Researcher: The target is the L-arabinose transporter ATP-binding protein from Pseudomonas.

Target sequence: MATATPDSKIVHALGLIDTAEHPTEVRFATAYATGYIEALYDAKLITAPAVQCYRDDAQARRARRLTELGVGDQG

Starting minibinder sequence: NNELEEGETEEEREAKIEASRLLKYNLIKQMKELVKEIKDEGIPKEDLRLYMKIWGKMIGMTDEELEKAINDILKEVFG

Modelled complex:
Amino acid sequence: MATATPDSKIVHALGLIDTAEHPTEVRFATAYATGYIEALYDAKLITAPAVQCYRDDAQARRARRLTELGVGDQG
Amino acid sequence: NNELEEGETEEEREAKIEASRLLKYNLIKQMKELVKEIKDEGIPKEDLRLYMKIWGKMIGMTDEELEKAINDILKEVFG
Repeated sequence: MATATPDSKIVHALGLIDTAEHPTEVRFATAYATGYIEALYDAKLITAPAVQCYRDDAQARRARRLTELGVGDQG
Repeated sequence: NNELEEGETEEEREAKIEASRLLKYNLIKQMKELVKEIKDEGIPKEDLRLYMKIWGKMIGMTDEELEKAINDILKEVFG
């Protein structure tokens, strides 16, 4: 798997959610990852089932990271 | 953005330009939706601007593109 593939870029973006140090940063990292996901779907580089999986993953990471930082999941 | 790599066809260059445009469009859309969602949480506009600048630069937006997009978002959301 090449580091420049569409999937590897999404995985990297999702990882930025996990390492965000502040609640606002978590939200922006999630927006970034979602923007990447949507762009690749618009460009037809990932399938509809894949896009939904990535969207769900981004939201799960967001909720988990906010909980780790001690913020409610007001979501 | 007219960079052409050695061996790159005109079609490959056009596809890269379109992919970049779609990425910028989608990031701006997501940031706008987020700023609308959190506008009443007391986060200073300067902090929102900084976050949007950092994340927009990661996808290669120029300072000019970012300033315009960020100003438009803040104007739409806060007036």

Modeller: All structures and binding effects here are computed predictions, not experimental measurements.

Researcher: Is the binder replacement L34W favourable or unfavourable for binding?

Modeller: Strongly unfavourable, by prediction. L34, in the binder's first helix, rests against target R27 and F28. With tryptophan, no reliable bound arrangement emerges, suggesting that the ring is too bulky.

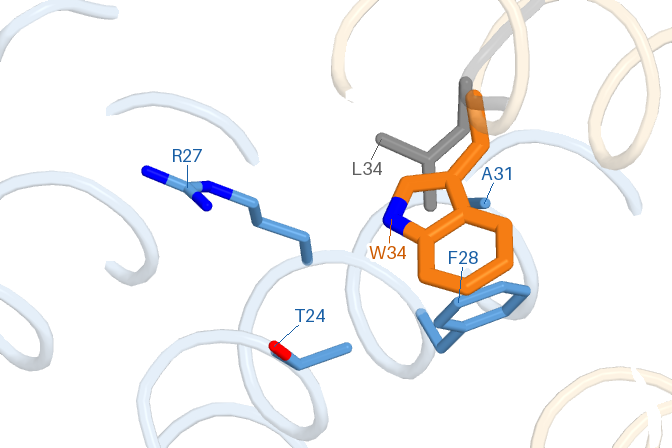
L34W laid onto the earlier pose, with the old side chain gray, the new one orange, and target T24, R27, F28 and A31 blue. These views use one predicted model apiece and draw its polar contacts as dashes; the discussion ignores those that don't recur across predictions.

Researcher: Does Q30Y retain, exceed or fall short of the starting design's binding?

Modeller: It is predicted to fall far short. Binder Q30 lies against A31 and T34 on a target helix. The variant's placement is uncertain, perhaps because a rigid ring cannot fit where flexible glutamine does.

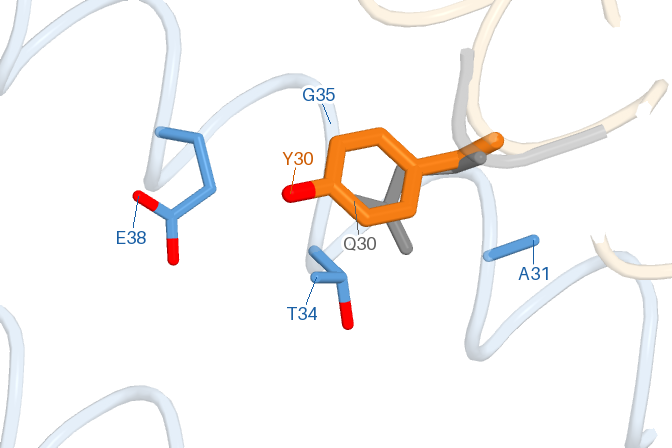
Q30Y with target A31, T34, G35 and E38.

Researcher: What is the expected effect of I38W?

Modeller: It is expected to diminish binding greatly. Binder I38, in the first helix, only grazes target R27 and F28, yet tryptophan leaves no convincing complex. Light contact need not mean spare room.

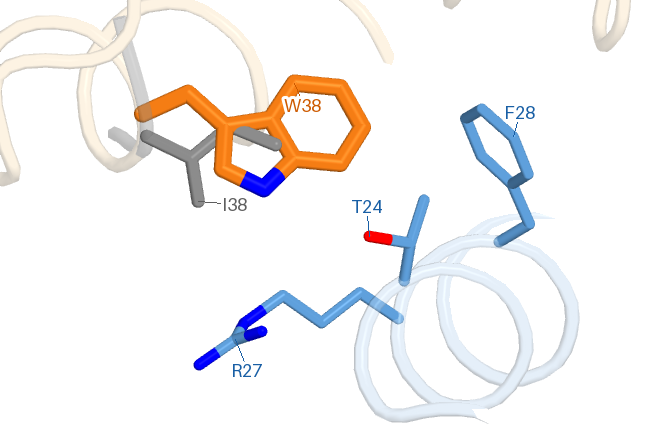
I38W with target T24, R27 and F28.

Researcher: How would G7E change the interaction?

Modeller: It likely wouldn't, according to the prediction. This binder loop position has no lasting target contact with either residue. The starting design remains the current lead.

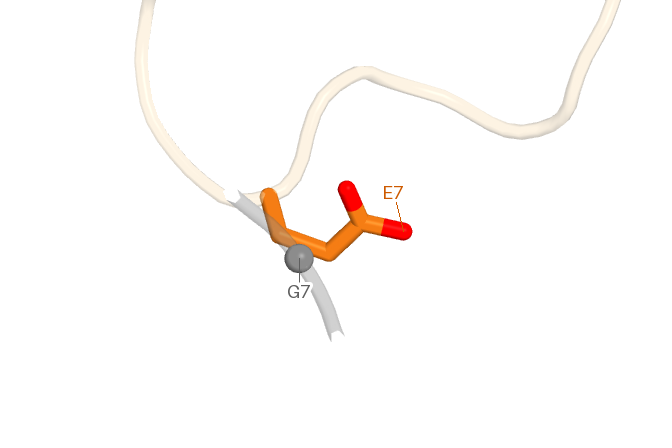
G7E, with the old binder laid onto the new pose.

Researcher: Does L27S leave the target bound more firmly?

Modeller: No, far less firmly as modelled. Binder L27, in the first helix, meets target Y32. Small, polar serine probably removes that hydrophobic support, and the variant cannot be placed reliably.

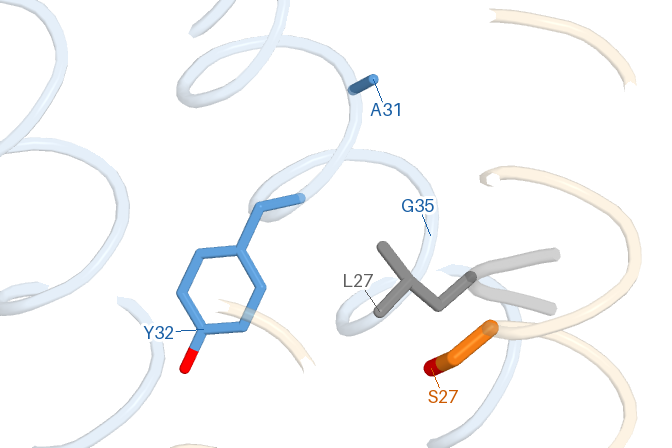
L27S with target A31, Y32 and G35.

Researcher: Is D47E favourable or unfavourable?

Modeller: Predicted to be favourable. D47, in the binder's second helix, has no persistent target contact, whereas glutamate just reaches target T24. The charge is unchanged, so the extra length may be what helps. This variant becomes the current lead.

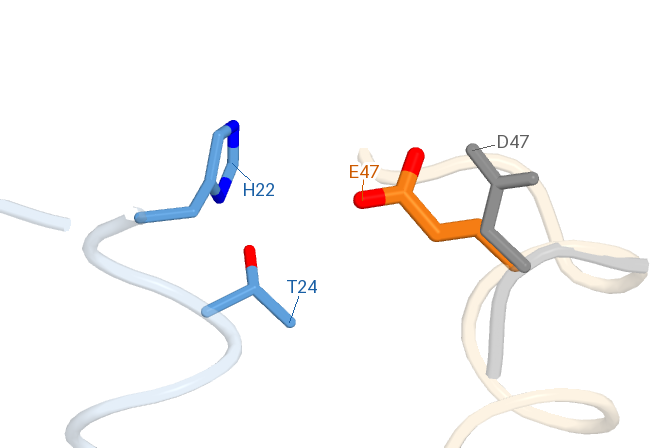
D47E with target H22 and T24.

Researcher: Does I59F retain, exceed or fall short of that lead's binding?

Modeller: It falls short in the prediction. Binder I59, in the second helix, touches target Y32. Phenylalanine also reaches target A13 and L16, but binder M31 loses target F28. The larger ring may gain contacts at the expense of fit elsewhere.

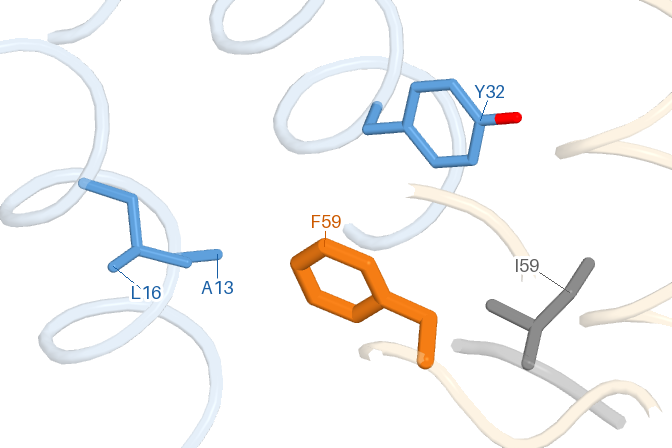
I59F with target A13, L16 and Y32.

Researcher: What should I expect from E37Q?

Modeller: No effect on binding is expected. Neither residue engages the target steadily from this first-helix position, so its charge seems unimportant.

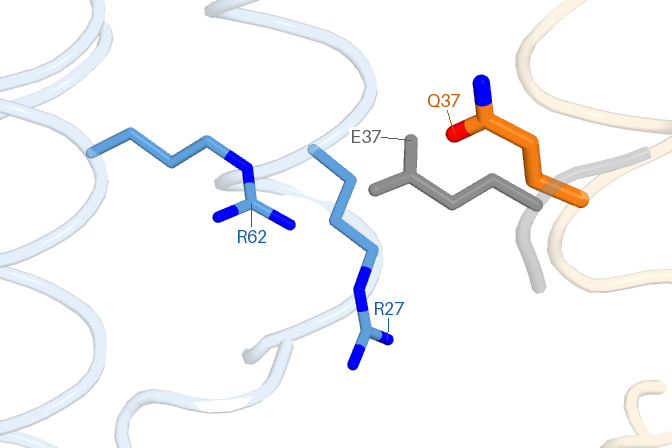
E37Q with target R27 and R62.

Researcher: How would V35R change the interaction?

Modeller: It would weaken it sharply, as computed. Binder V35, in the first helix, brushes target F28, while arginine yields no dependable arrangement. A long, charged side chain probably suits this hydrophobic patch poorly.

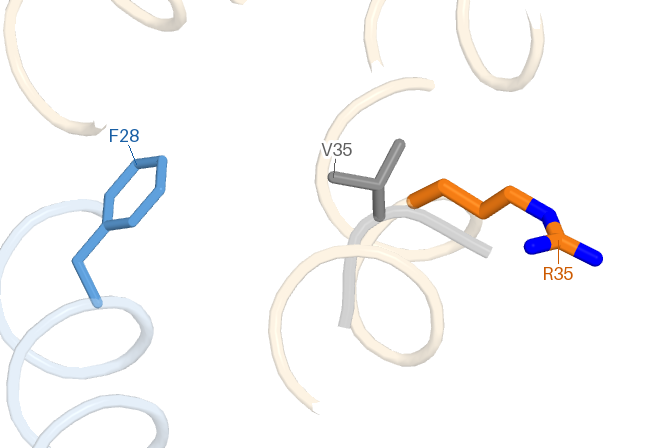
V35R with target F28.

Researcher: Does I38Q hold the target more firmly than the current lead?

Modeller: No, the predicted hold is much weaker. Binder I38 now sits snugly against target R27, whereas glutamine only skims target T24 and R27. Together with the tryptophan step, this suggests a need for a compact hydrophobic residue.

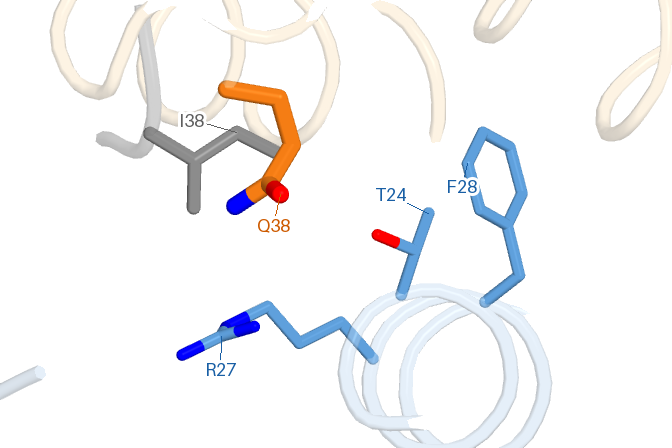
I38Q with target T24, R27 and F28.

Researcher: Is W55F favourable or unfavourable?

Modeller: Favourable, as modelled. Binder W55, in the second helix, contacts target L16, F28, A29 and Y32. Phenylalanine gives up L16 and keeps the rest, while binder E47 settles against target T24 and hydrogen-bonds to it. The smaller ring may let the helix seat better. W55F joins D47E in the current lead.

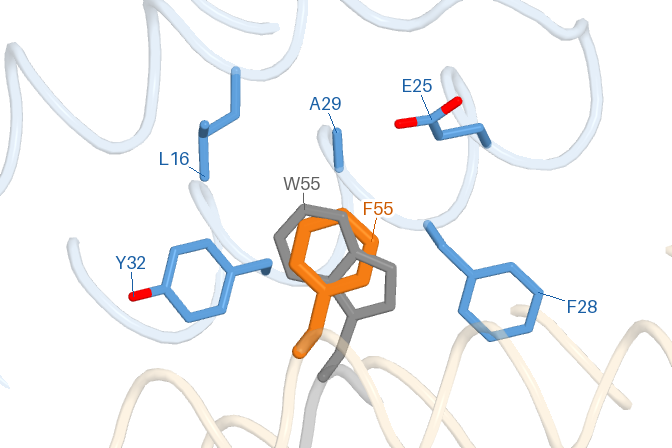
W55F with target L16, F28, A29 and Y32.

Researcher: How does A19L compare with that lead's binding?

Modeller: It is predicted to exceed it. Binder A19, in the first helix, makes no steady contact, but leucine reaches target L40 and L45, plausibly covering hydrophobic surface that alanine is too short to meet. A19L is carried forward too.

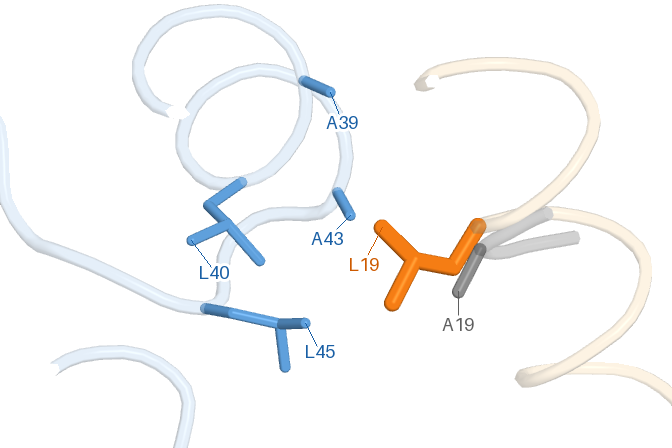
A19L with target A39, L40, A43 and L45.

Researcher: What is the expected effect of Y51L?

Modeller: Essentially none is expected. Like tyrosine, leucine at this second-helix position touches target T24, E25 and F28, so the ring seems dispensable. Binder V35 loses target F28, and binder E47 loses its packing and hydrogen bond with target T24, without evident net cost. The current lead keeps Y51.

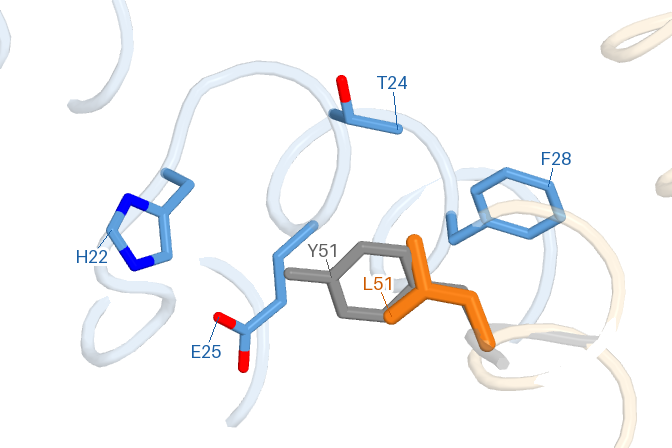
Y51L with target H22, T24, E25 and F28.

Researcher: How would Y51Q change the interaction?

Modeller: The modelled binding hardly changes. Glutamine keeps target E25 and F28, though both it and binder I43 lack the earlier contact with target T24. The position apparently accepts a polar residue as well, but Y51 stays.

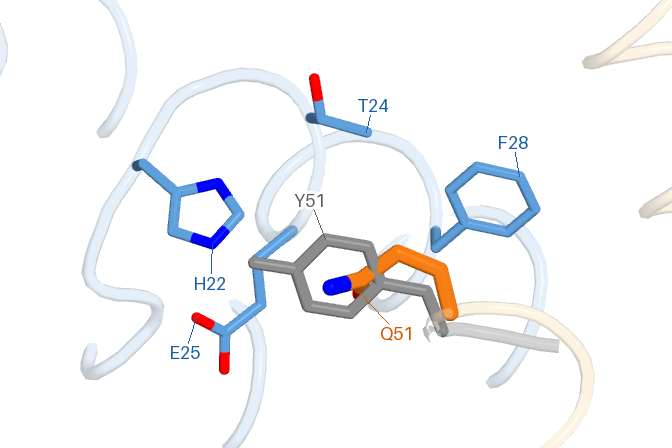
Y51Q with target H22, T24, E25 and F28.

Researcher: Does N26Y leave the target bound more firmly?

Modeller: No, about as firmly, by prediction. Binder N26, in the first helix, lies over target G35, E38 and A39 and hydrogen-bonds to target D42. Tyrosine preserves all this and also leans on D42, with no clear benefit, so N26 stays.

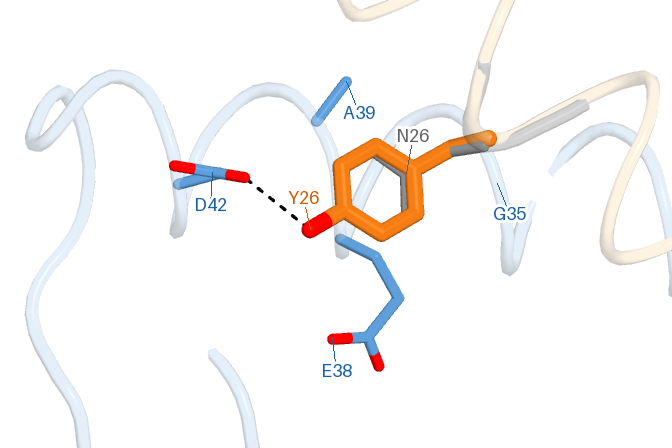
N26Y with target G35, E38, A39 and D42.

Researcher: Is L22K favourable or unfavourable?

Modeller: Neither; the prediction looks neutral. From the first helix, both residues contact target A39, D42 and A43. Lysine's hydrocarbon stem probably stands in for leucine, and no salt bridge appears. The current lead keeps L22.

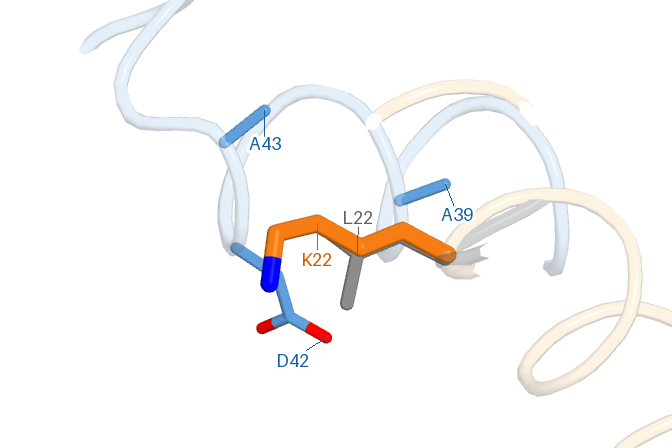
L22K with target A39, D42 and A43.

Researcher: Does E37L retain, exceed or fall short of the current lead's binding?

Modeller: It retains it, as computed. Like glutamate and glutamine at binder position 37, leucine finds no lasting partner on the target, and it is not adopted.

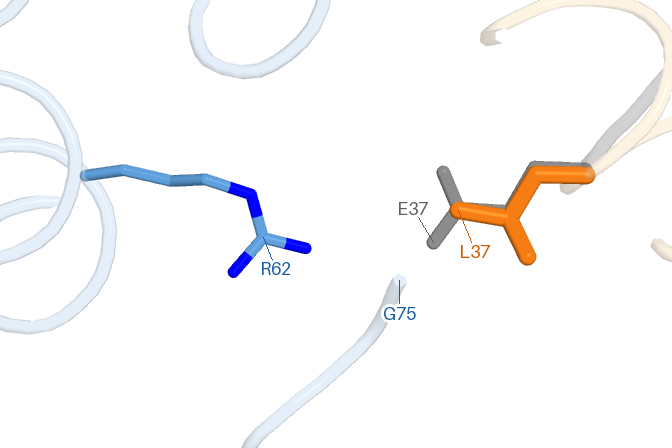
E37L with target R62 and G75.

Researcher: What should I expect from M58K?

Modeller: It is expected to diminish binding greatly. Binder M58, in the second helix, nestles against target L16 and Y32, while lysine only grazes target L16, T19 and A20. Binder L27 and M31 gain contacts, but binder I43 and E47 lose target T24. A charge at this hydrophobic site may shift the whole binder.

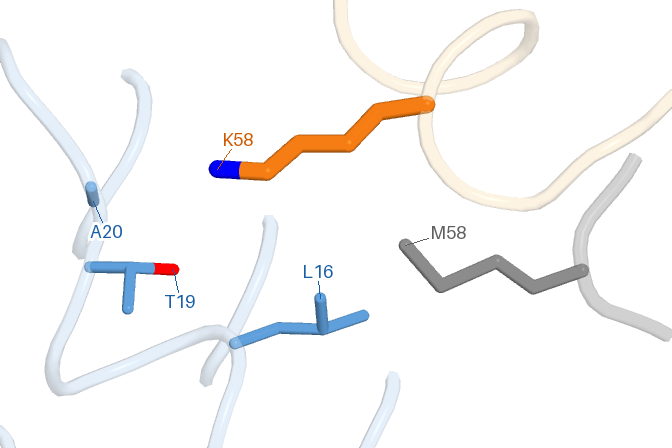
M58K with target L16, T19 and A20, the old binder laid onto the new pose.

Researcher: How would N71D change the interaction?

Modeller: No real change is predicted. The position is in the binder's third helix, without steady target contact before or after, so N71 stays.

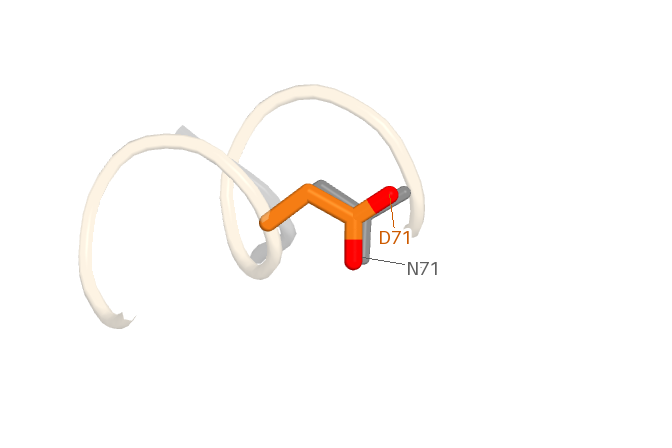
Close-up of N71D on the binder.

Researcher: Which design is best overall?

Modeller: A19L/D47E/W55F, which is predicted to bind far better than the start and has a confidently modelled interface.

Its sequence: NNELEEGETEEEREAKIELSRLLKYNLIKQMKELVKEIKDEGIPKEELRLYMKIFGKMIGMTDEELEKAINDILKEVFG

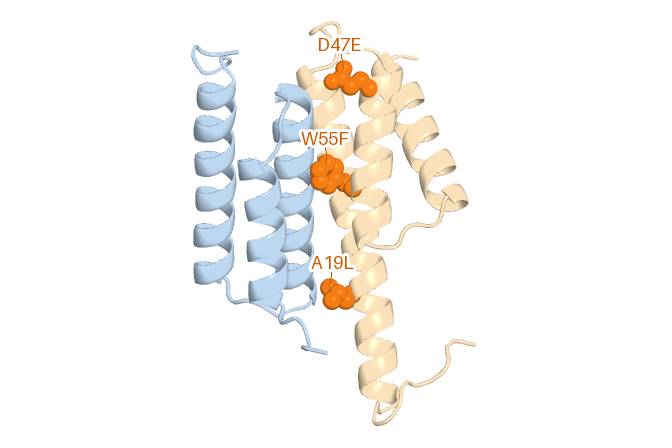
The final complex, with the target pale blue, the binder pale orange, and the side chains changed by A19L/D47E/W55F as orange spheres.

Researcher: What does this target want from a binder?

Modeller: The predictions favour a closely fitted hydrophobic surface around target F28 and Y32, supplied by binder L27, M31, L34, V35, L48, M52, F55, M58 and I59, with binder I38 against target R27. Size matters: phenylalanine is preferred to tryptophan at binder position 55, and isoleucine to phenylalanine at 59. At the ends of the interface they favour reach, with binder L19 meeting target L40 and L45, and binder E47 meeting target T24. Binder N26 hydrogen-bonds to target D42, and binder E41 forms a salt bridge with target R27.

On the binder, positions 22, 26 and 51 tolerate the replacements tried, which keep most of their contacts, and changes at 7, 37 and 71 make little difference. The predictions argue against large rings at 30, 34 and 38, polar residues at 27 and 38, and positive charges at 35 and 58.